A phenylalanine on a helix of the target, the ribonuclease P protein component from the Bacteroidota/Chlorobiota group, sits at the centre of the site where an antibody Fv is modelled. All structures and changes in binding here come from calculation, not experiment.

Target sequence: MSQKLPKSEILRSKKIIQELFQASSSFLYLYPLQIRWISGKAGNSESNTFPQVLFVVPKKKFKKAVLRNLLRRRLKEVYRKNKASFAEKLFQMQYLAIIYIAKEPLSYQEIEKSFCTLLSKETEPKKSE

Starting Fv: VH: QVQLVESGPGLVQPSQSLSITCTVSGFSLTDNNIHWVRQSPGKGLEWLGVIFSFGKTLYNAAFISRLSITKDNSKSQVFFKMNSLQPNDTAVYYCDRRRYGRRYLSYWGQGTLVTVSA VL: DVLMTQSPLSLPVSLGDQASISCRSSQTLQNPYGKANLEWYLQKPGQSPKLLIYKVSNRYYGVPDRFSGSGSGTDFTLKISRVEAEDLGVYYCFQMYGLPWTFGGGTKLEIK

Structure prediction before any mutation:
């Protein structure tokens, strides 16, 4: 199983993205990240597929596109390098958003720590407010 | 009273398909994942794949071209189908009830022997 | 694929002995911030495998405290402090970190 991030795994549907940010969606927080997801539906017949994933760096917090692109690349690299290690959890998701919620640009290592800790949690996810 | 029972054909001719039904009781397929594992004298234990509680599957890449795992939650049955069997596919085939998170568990059926004639 | 190498292949013991079983992976099973998804199973003669240890060191429900697991990275160990007759059989490690998930080749614990 590749640690690549193929284009087919990139979430692009505006309808699904809107659903991910509804109050009823599953989510977890750990600074500097929030993750949100939609679980697979009963009868889902997909095989060997990671969730479609979206990487979000809010424009309101980072006005310069160069900085947003840098942080987005860090999010993607953290995900790409770690996704196979969390297959047991990630394969239970159909759609995933990884959202940068800090106001300052943090390092790859700080982002990786948060991502891996979030995916290691054994507590039930909180619903959106 | 948890139980998993694998029911298979016993003997399969080369190049034919294998179908095994895992019938479960004492738990729900909507809250549990099911691994498939086989055991042979030459290769030991091999993980073949998993069907997750909501129905997505993850197959061992070595078997993905010929393996299909499906289920019927209302009948409490998981269906294992493998095509193009050869003599080295002779093994005991197990289904294994799995949870990974807070209530971590593994509970195996007794297995069913499948022999592929030479 | 992640190769899981167990040693020894056969471990003859007397009842009451301490036993130690090794499992090594061809690549690290550890992310920077969590424990490996490494399990230990015992298969007694005529039975299916039974879970003993999960995530390296957690004893499964009902497993006696004479069983302990340890290790990190590529090297993992199952120890039995005082072997009893019910402990005889074949021990397997299993990793759920690298795809495909793979078992070790087994270690037979048997009477001298």

That phenylalanine is Phe91. Antibody residues carry H: or L: for the heavy or light chain, and target residues have no prefix. Numbering is sequential along each chain rather than by an antibody scheme. The starting design is the first running best.

What does L:Tyr97Glu do in CDR-L3?

Prediction: The candidate is predicted to bind far worse and is dropped. The tyrosine lies against Ser85 and hydrogen-bonds to it, while the variant cannot be placed reliably. Losing the ring and adding a negative charge near a helix bearing Glu88 could both contribute.

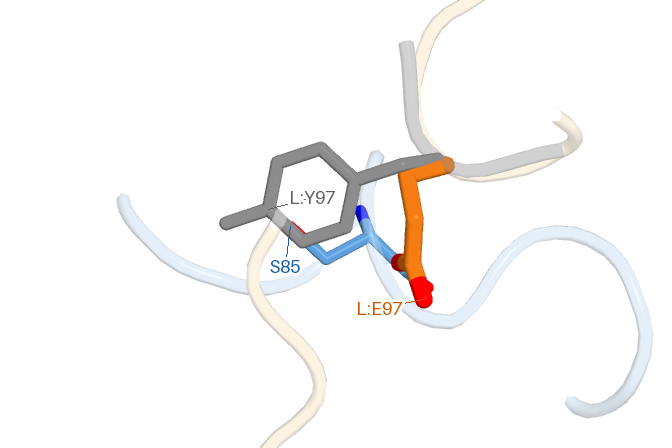
L:Tyr97Glu near Ser85, with the variant laid onto the earlier pose; in close-ups the old side chain is gray, the new one orange and the target blue. Here and below, any dashes link polar atoms that lie close in one sampled model; the text goes by what most predictions agree on, which may be fewer bonds.

How do H:Gly55Asp and H:Lys56Tyr fare together in CDR-H2?

Prediction: Predicted affinity decreases sharply, and neither is kept. The glycine only grazes Asn44 and Ser45, but the lysine rests on Phe91 and hydrogen-bonds to the backbones of Asn44, Thr49, Phe91 and Met93. Tyrosine probably cannot replace an ammonium group among backbone carbonyls. With no dependable model of the complex, however, the aspartate may be equally responsible.

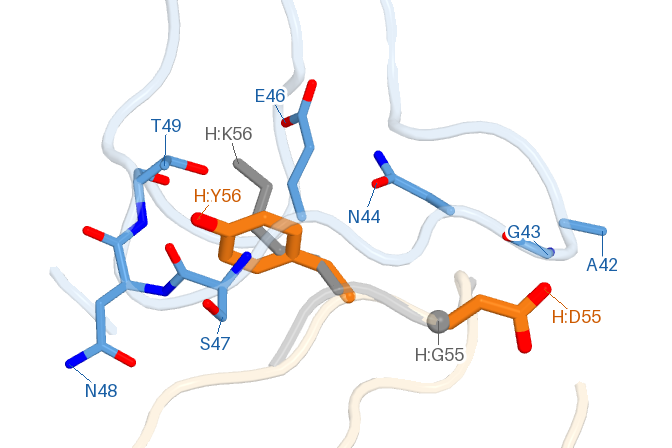
H:Gly55Asp and H:Lys56Tyr, laid onto the earlier pose, near Asn44, Thr49 and neighbouring target residues.

What happens with H:Thr57Tyr?

Prediction: It is strongly disfavored by the calculation and set aside. This CDR-H2 threonine pairs its backbone with those of Glu46 and Asn48 in a target loop. The tyrosine variant finds no convincing position, perhaps because a large ring crowds backbones that must lie close together.

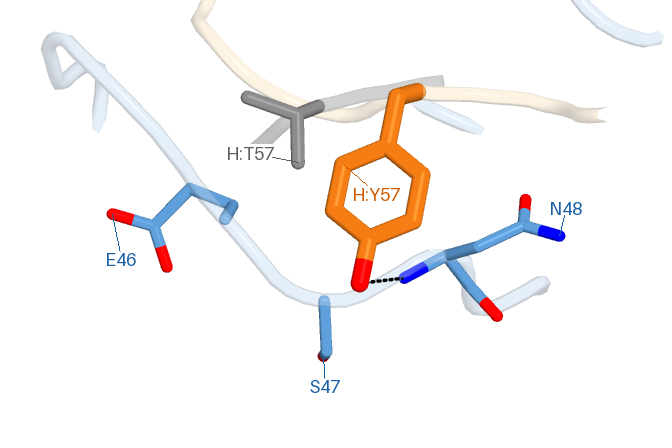
H:Thr57Tyr beside Glu46, Ser47 and Asn48.

What about H:Tyr59Leu in CDR-H2 with H:Gly101Ile in CDR-H3?

Prediction: The pair ranks far worse and is discarded. The tyrosine lies over Ser47 and Asn48, its backbone hydrogen-bonded to the latter, and the glycine just brushes Glu122. The variant's placement is too uncertain to read, so lost aromatic contact and lost loop flexibility both remain possible causes.

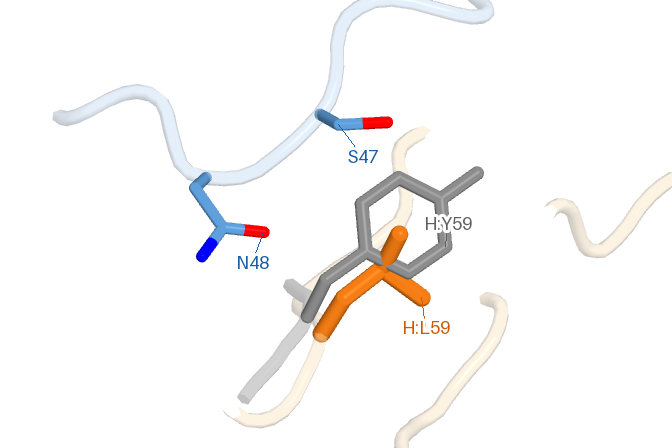
H:Tyr59Leu beside Ser47 and Asn48.

What is the effect of H:Phe54Val in CDR-H2?

Prediction: Predicted binding is essentially unchanged, so the running best stays. The phenylalanine contacts Gly40, Phe91 and Gln92 and makes backbone hydrogen bonds with Gly43 and Asn44. Valine touches Ser39 and Gln92 instead. Nearby, backbone bonds to Asn44 and Glu46 disappear, while H:Lys56 reaches Gly40, H:Thr57 bonds to Ser47 and L:Leu99 meets Phe91. Gains and losses appear to cancel.

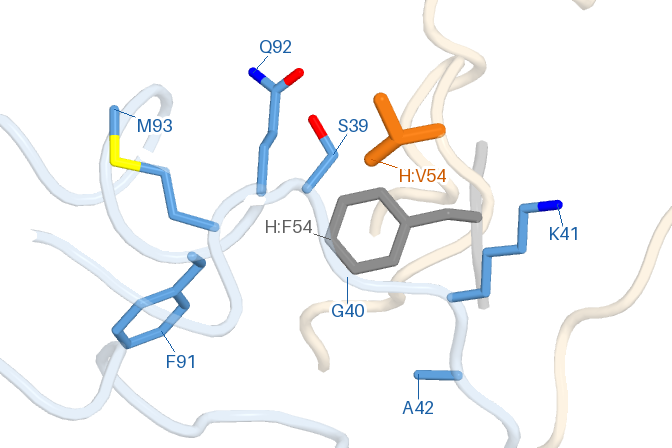
H:Phe54Val near Ser39, Gly40, Phe91 and Gln92.

How does H:Tyr59Phe compare?

Prediction: Predicted binding is reduced, and the tyrosine stays. Phenylalanine retains the Ser47 contact and the backbone bond to Asn48, but no longer rests against Asn48, and H:Thr57 loses its backbone pairing with Glu46. Only a hydroxyl has gone, which suggests that a polar tip suits this polar loop, although no hydrogen bond from it is evident.

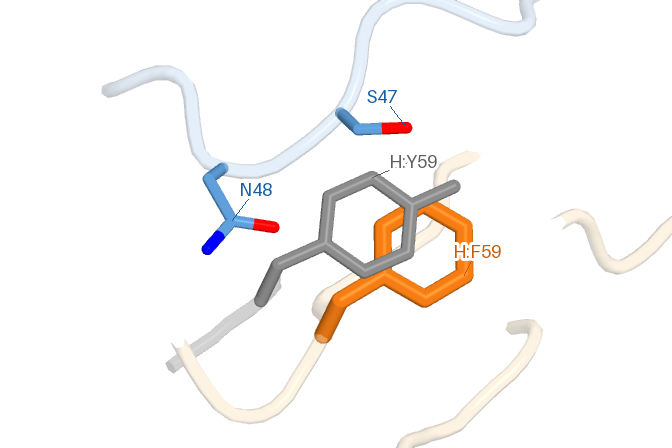
H:Tyr59Phe beside Ser47 and Asn48.

What does H:Phe54Ala do?

Prediction: This candidate is predicted to bind better and becomes the running best. Alanine gives up the ring's contacts and touches only Ser39, and the antibody settles differently. Backbone bonds to Gly43, Asn44 and Glu46 go, but H:Lys56 now lies against Gly40, pairs with its backbone and adds a hydrogen bond to Thr49. A very small side chain may let the lysine seat more fully than valine allows.

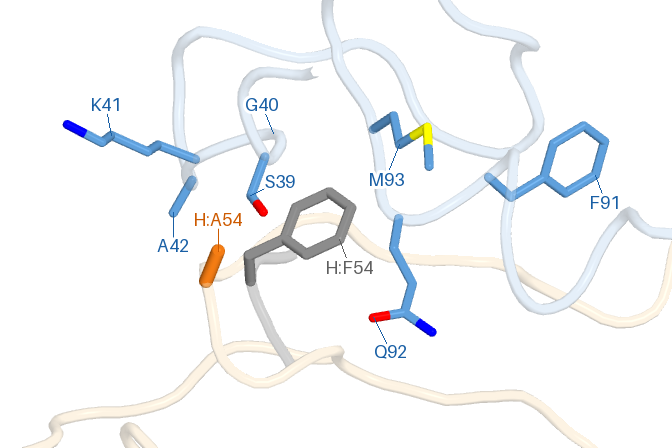
H:Phe54Ala near Ser39, Gly40, Phe91 and Gln92.

How do H:Phe52Asn in CDR-H2 and H:Gly101Leu fare together?

Prediction: They rank far worse and are not carried forward. The phenylalanine sits against Phe91 and Gln92. Asparagine still touches Phe91 and bonds to its backbone, but lets go of Gln92. Leucine trades the glycine's faint Glu122 contact for equally faint ones with Gln92, Glu124 and Pro125. The antibody moves, and H:Lys56 loses Gly40 and its added bond to Thr49. That may explain the drop, though either substitution could cause it.

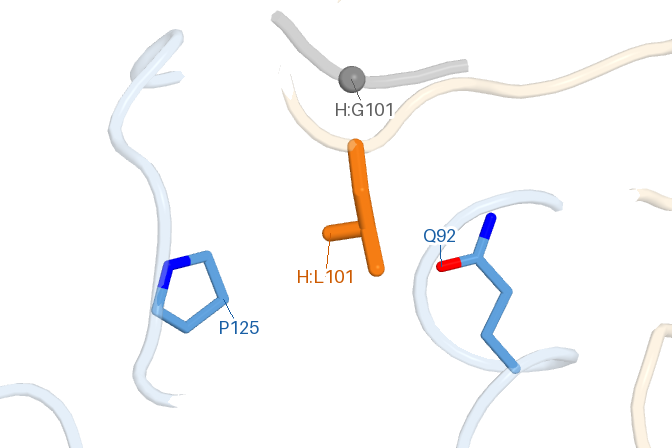
H:Gly101Leu near Gln92 and Pro125, with the old binder laid onto the new pose.

What comes of H:Arg102Trp in CDR-H3?

Prediction: Predicted affinity increases, making this the new running best. The arginine forms a salt bridge and a backbone hydrogen bond with Glu122. Tryptophan instead lies against Glu124 and Pro125 and pairs its backbone with Thr123. Aromatic rings fit well against proline, and that contact may outweigh a salt bridge competing with water.

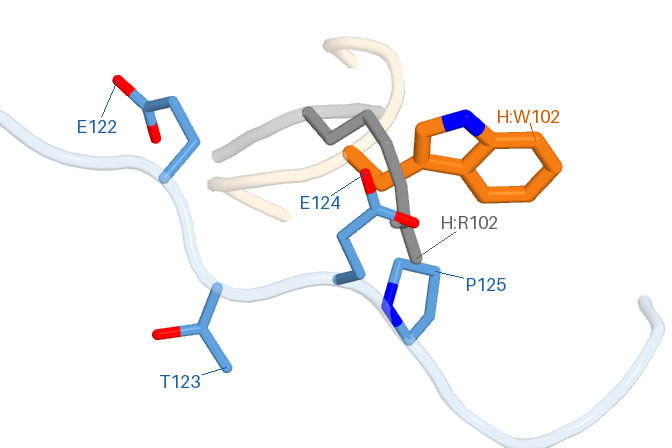
H:Arg102Trp beside Glu122, Thr123, Glu124 and Pro125.

What do L:Asn31Arg and L:Gly34Val do in CDR-L1?

Prediction: The pair is favored by the calculation, and both join the running best. Arginine extends the asparagine's Phe86 contact to Ser85. Valine meets Phe86, Cys116 and Ser120, where glycine had no lasting contact. L:Pro32 gains Glu112 and Cys116, while L:Tyr33 leaves Cys116 and L:Tyr97 loses its hydrogen bond to Ser85. Covering this partly hydrophobic patch between helices plausibly helps, but neither substitution can be credited alone.

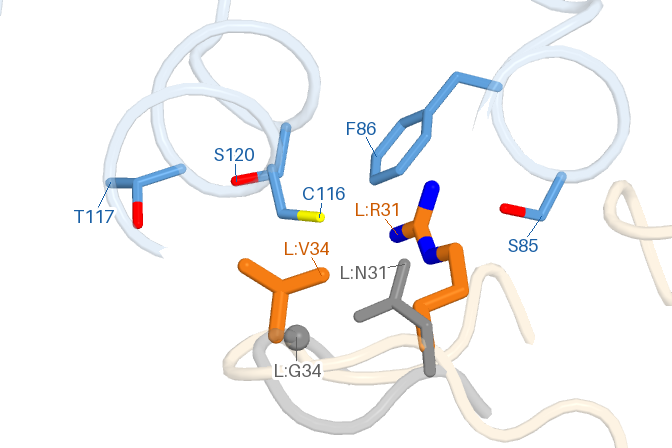
L:Asn31Arg and L:Gly34Val near Ser85, Phe86, Cys116 and Ser120.

How does H:Tyr100Ile in CDR-H3 compare?

Prediction: It ranks about level, and the tyrosine is retained. The ring rests against Glu88, whereas isoleucine only skims Gln92. The ring's contact seems to contribute little.

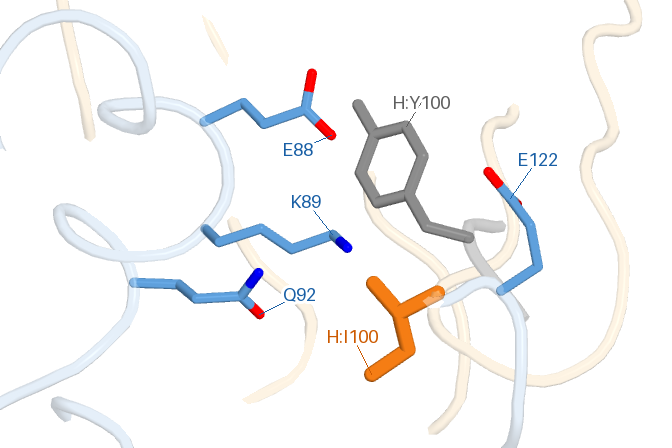
H:Tyr100Ile near Glu88 and Gln92.

What about H:Asn33Asp in CDR-H1 with H:Tyr59Glu?

Prediction: The candidate is predicted to bind worse and is left behind. Aspartate loses the asparagine's marginal contact with Gln92. Glutamate keeps the backbone bond to Asn48 and replaces the ring's contact with Ser47 by a hydrogen bond, but H:Thr57 no longer pairs with the Asn48 backbone. A looser hold on that loop is a possible cause, though the two new charges cannot be judged separately.

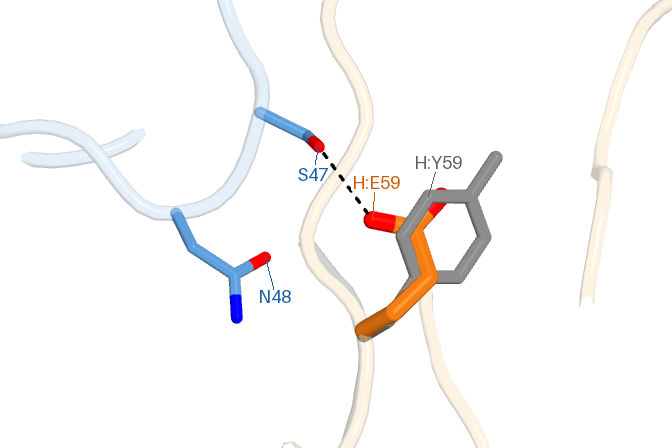
H:Tyr59Glu beside Ser47 and Asn48.

What happens with H:Tyr100Leu?

Prediction: Predicted binding is much the same, so the running best stands. Leucine gives up Glu88 and only brushes Lys89, Gln92, Thr123 and Glu124. As with isoleucine, the position appears to tolerate an aliphatic side chain without profiting from it.

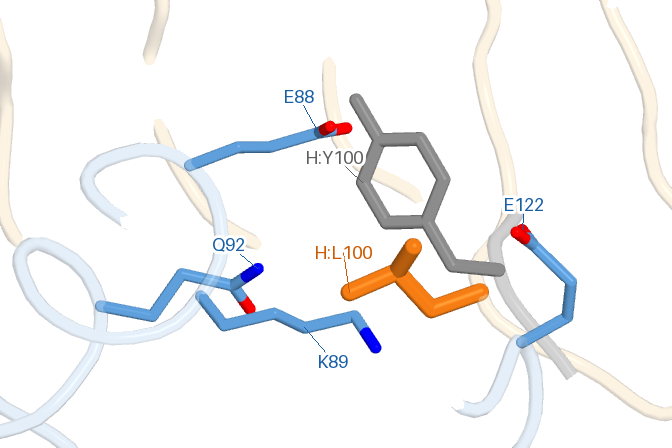
H:Tyr100Leu near Glu88, Lys89 and Gln92.

How do H:Ala54Asn and H:Gly101Asn fare together?

Prediction: Predicted binding is greatly reduced, and both are rejected. H:Asn54 leaves the alanine's Ser39 contact, lies against Gln92 and bonds to the backbones of Ala42, Phe91 and Gln92. H:Asn101 loses the glycine's slight contacts with Glu122 and Thr123. The antibody repositions, giving H:Arg97 a salt bridge with Glu129 but pulling H:Lys56 off Gly40 and Ser45. The new polar bonds apparently fail to compensate, though either substitution may be responsible.

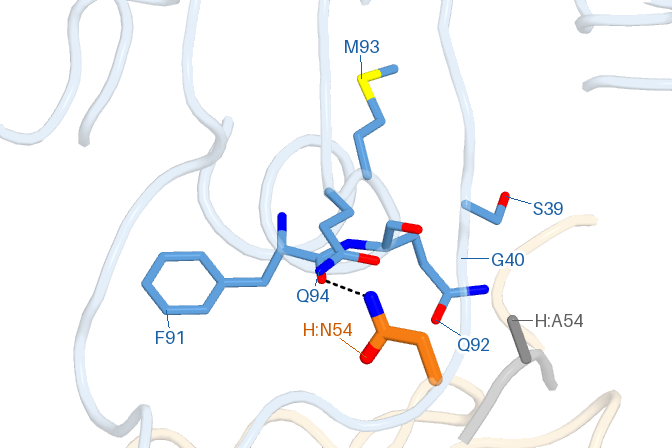
H:Ala54Asn near Ser39, Phe91 and Gln92.

What is the effect of H:Leu58Ile in CDR-H2?

Prediction: It ranks far worse, and leucine stays. Leucine spans Asn48 and Phe91, while isoleucine reaches only Phe91, and L:Pro32 also loses Glu112 and Cys116. Branching closer to the backbone may spoil a snug fit, with effects reaching the light chain.

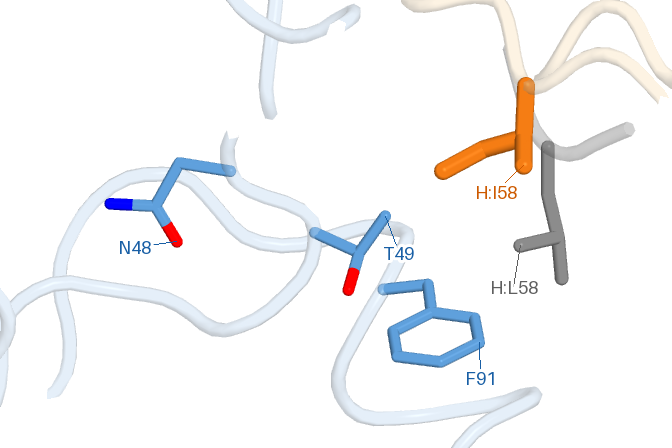
H:Leu58Ile near Asn48, Thr49 and Phe91.

The best design overall carries H:Phe54Ala, H:Arg102Trp, L:Asn31Arg and L:Gly34Val. It is predicted to bind far better than the start, with a confidently modelled interface.

Final Fv: VH: QVQLVESGPGLVQPSQSLSITCTVSGFSLTDNNIHWVRQSPGKGLEWLGVIFSAGKTLYNAAFISRLSITKDNSKSQVFFKMNSLQPNDTAVYYCDRRRYGWRYLSYWGQGTLVTVSA VL: DVLMTQSPLSLPVSLGDQASISCRSSQTLQRPYVKANLEWYLQKPGQSPKLLIYKVSNRYYGVPDRFSGSGSGTDFTLKISRVEAEDLGVYYCFQMYGLPWTFGGGTKLEIK

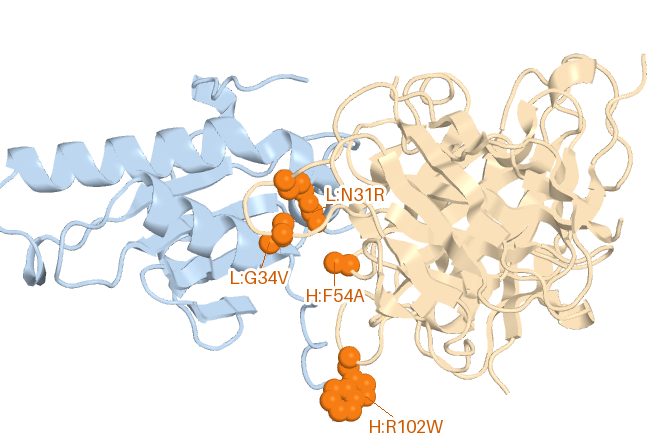
The final complex, with the target pale blue, the binder pale orange and side chains that differ from the start as orange spheres.

What does this target want from a binder?

The predictions favor surrounding Phe91 with hydrophobic groups, supplied by H:Phe52, H:Leu58 and L:Leu99, and with H:Lys56, which also bonds to nearby backbone. Along the Gly40 to Thr49 loop, they favor tiny H:Ala54, compact H:Thr57 and H:Tyr59 with its hydroxyl. On the helices, they favor L:Tyr97 against Ser85, and L:Arg31 together with L:Val34 over Phe86 and its neighbours. H:Trp102 is preferred to arginine, although its contacts do not persist in the final model, leaving the reason uncertain. H:Tyr100 can give way to leucine or isoleucine with little predicted change.

The calculations argue against glutamate at L:97, tyrosine at H:57, isoleucine at H:58 and phenylalanine at H:59. Replacing H:Gly101 also looks risky: every candidate that does so ranks far worse, though each carries a second substitution.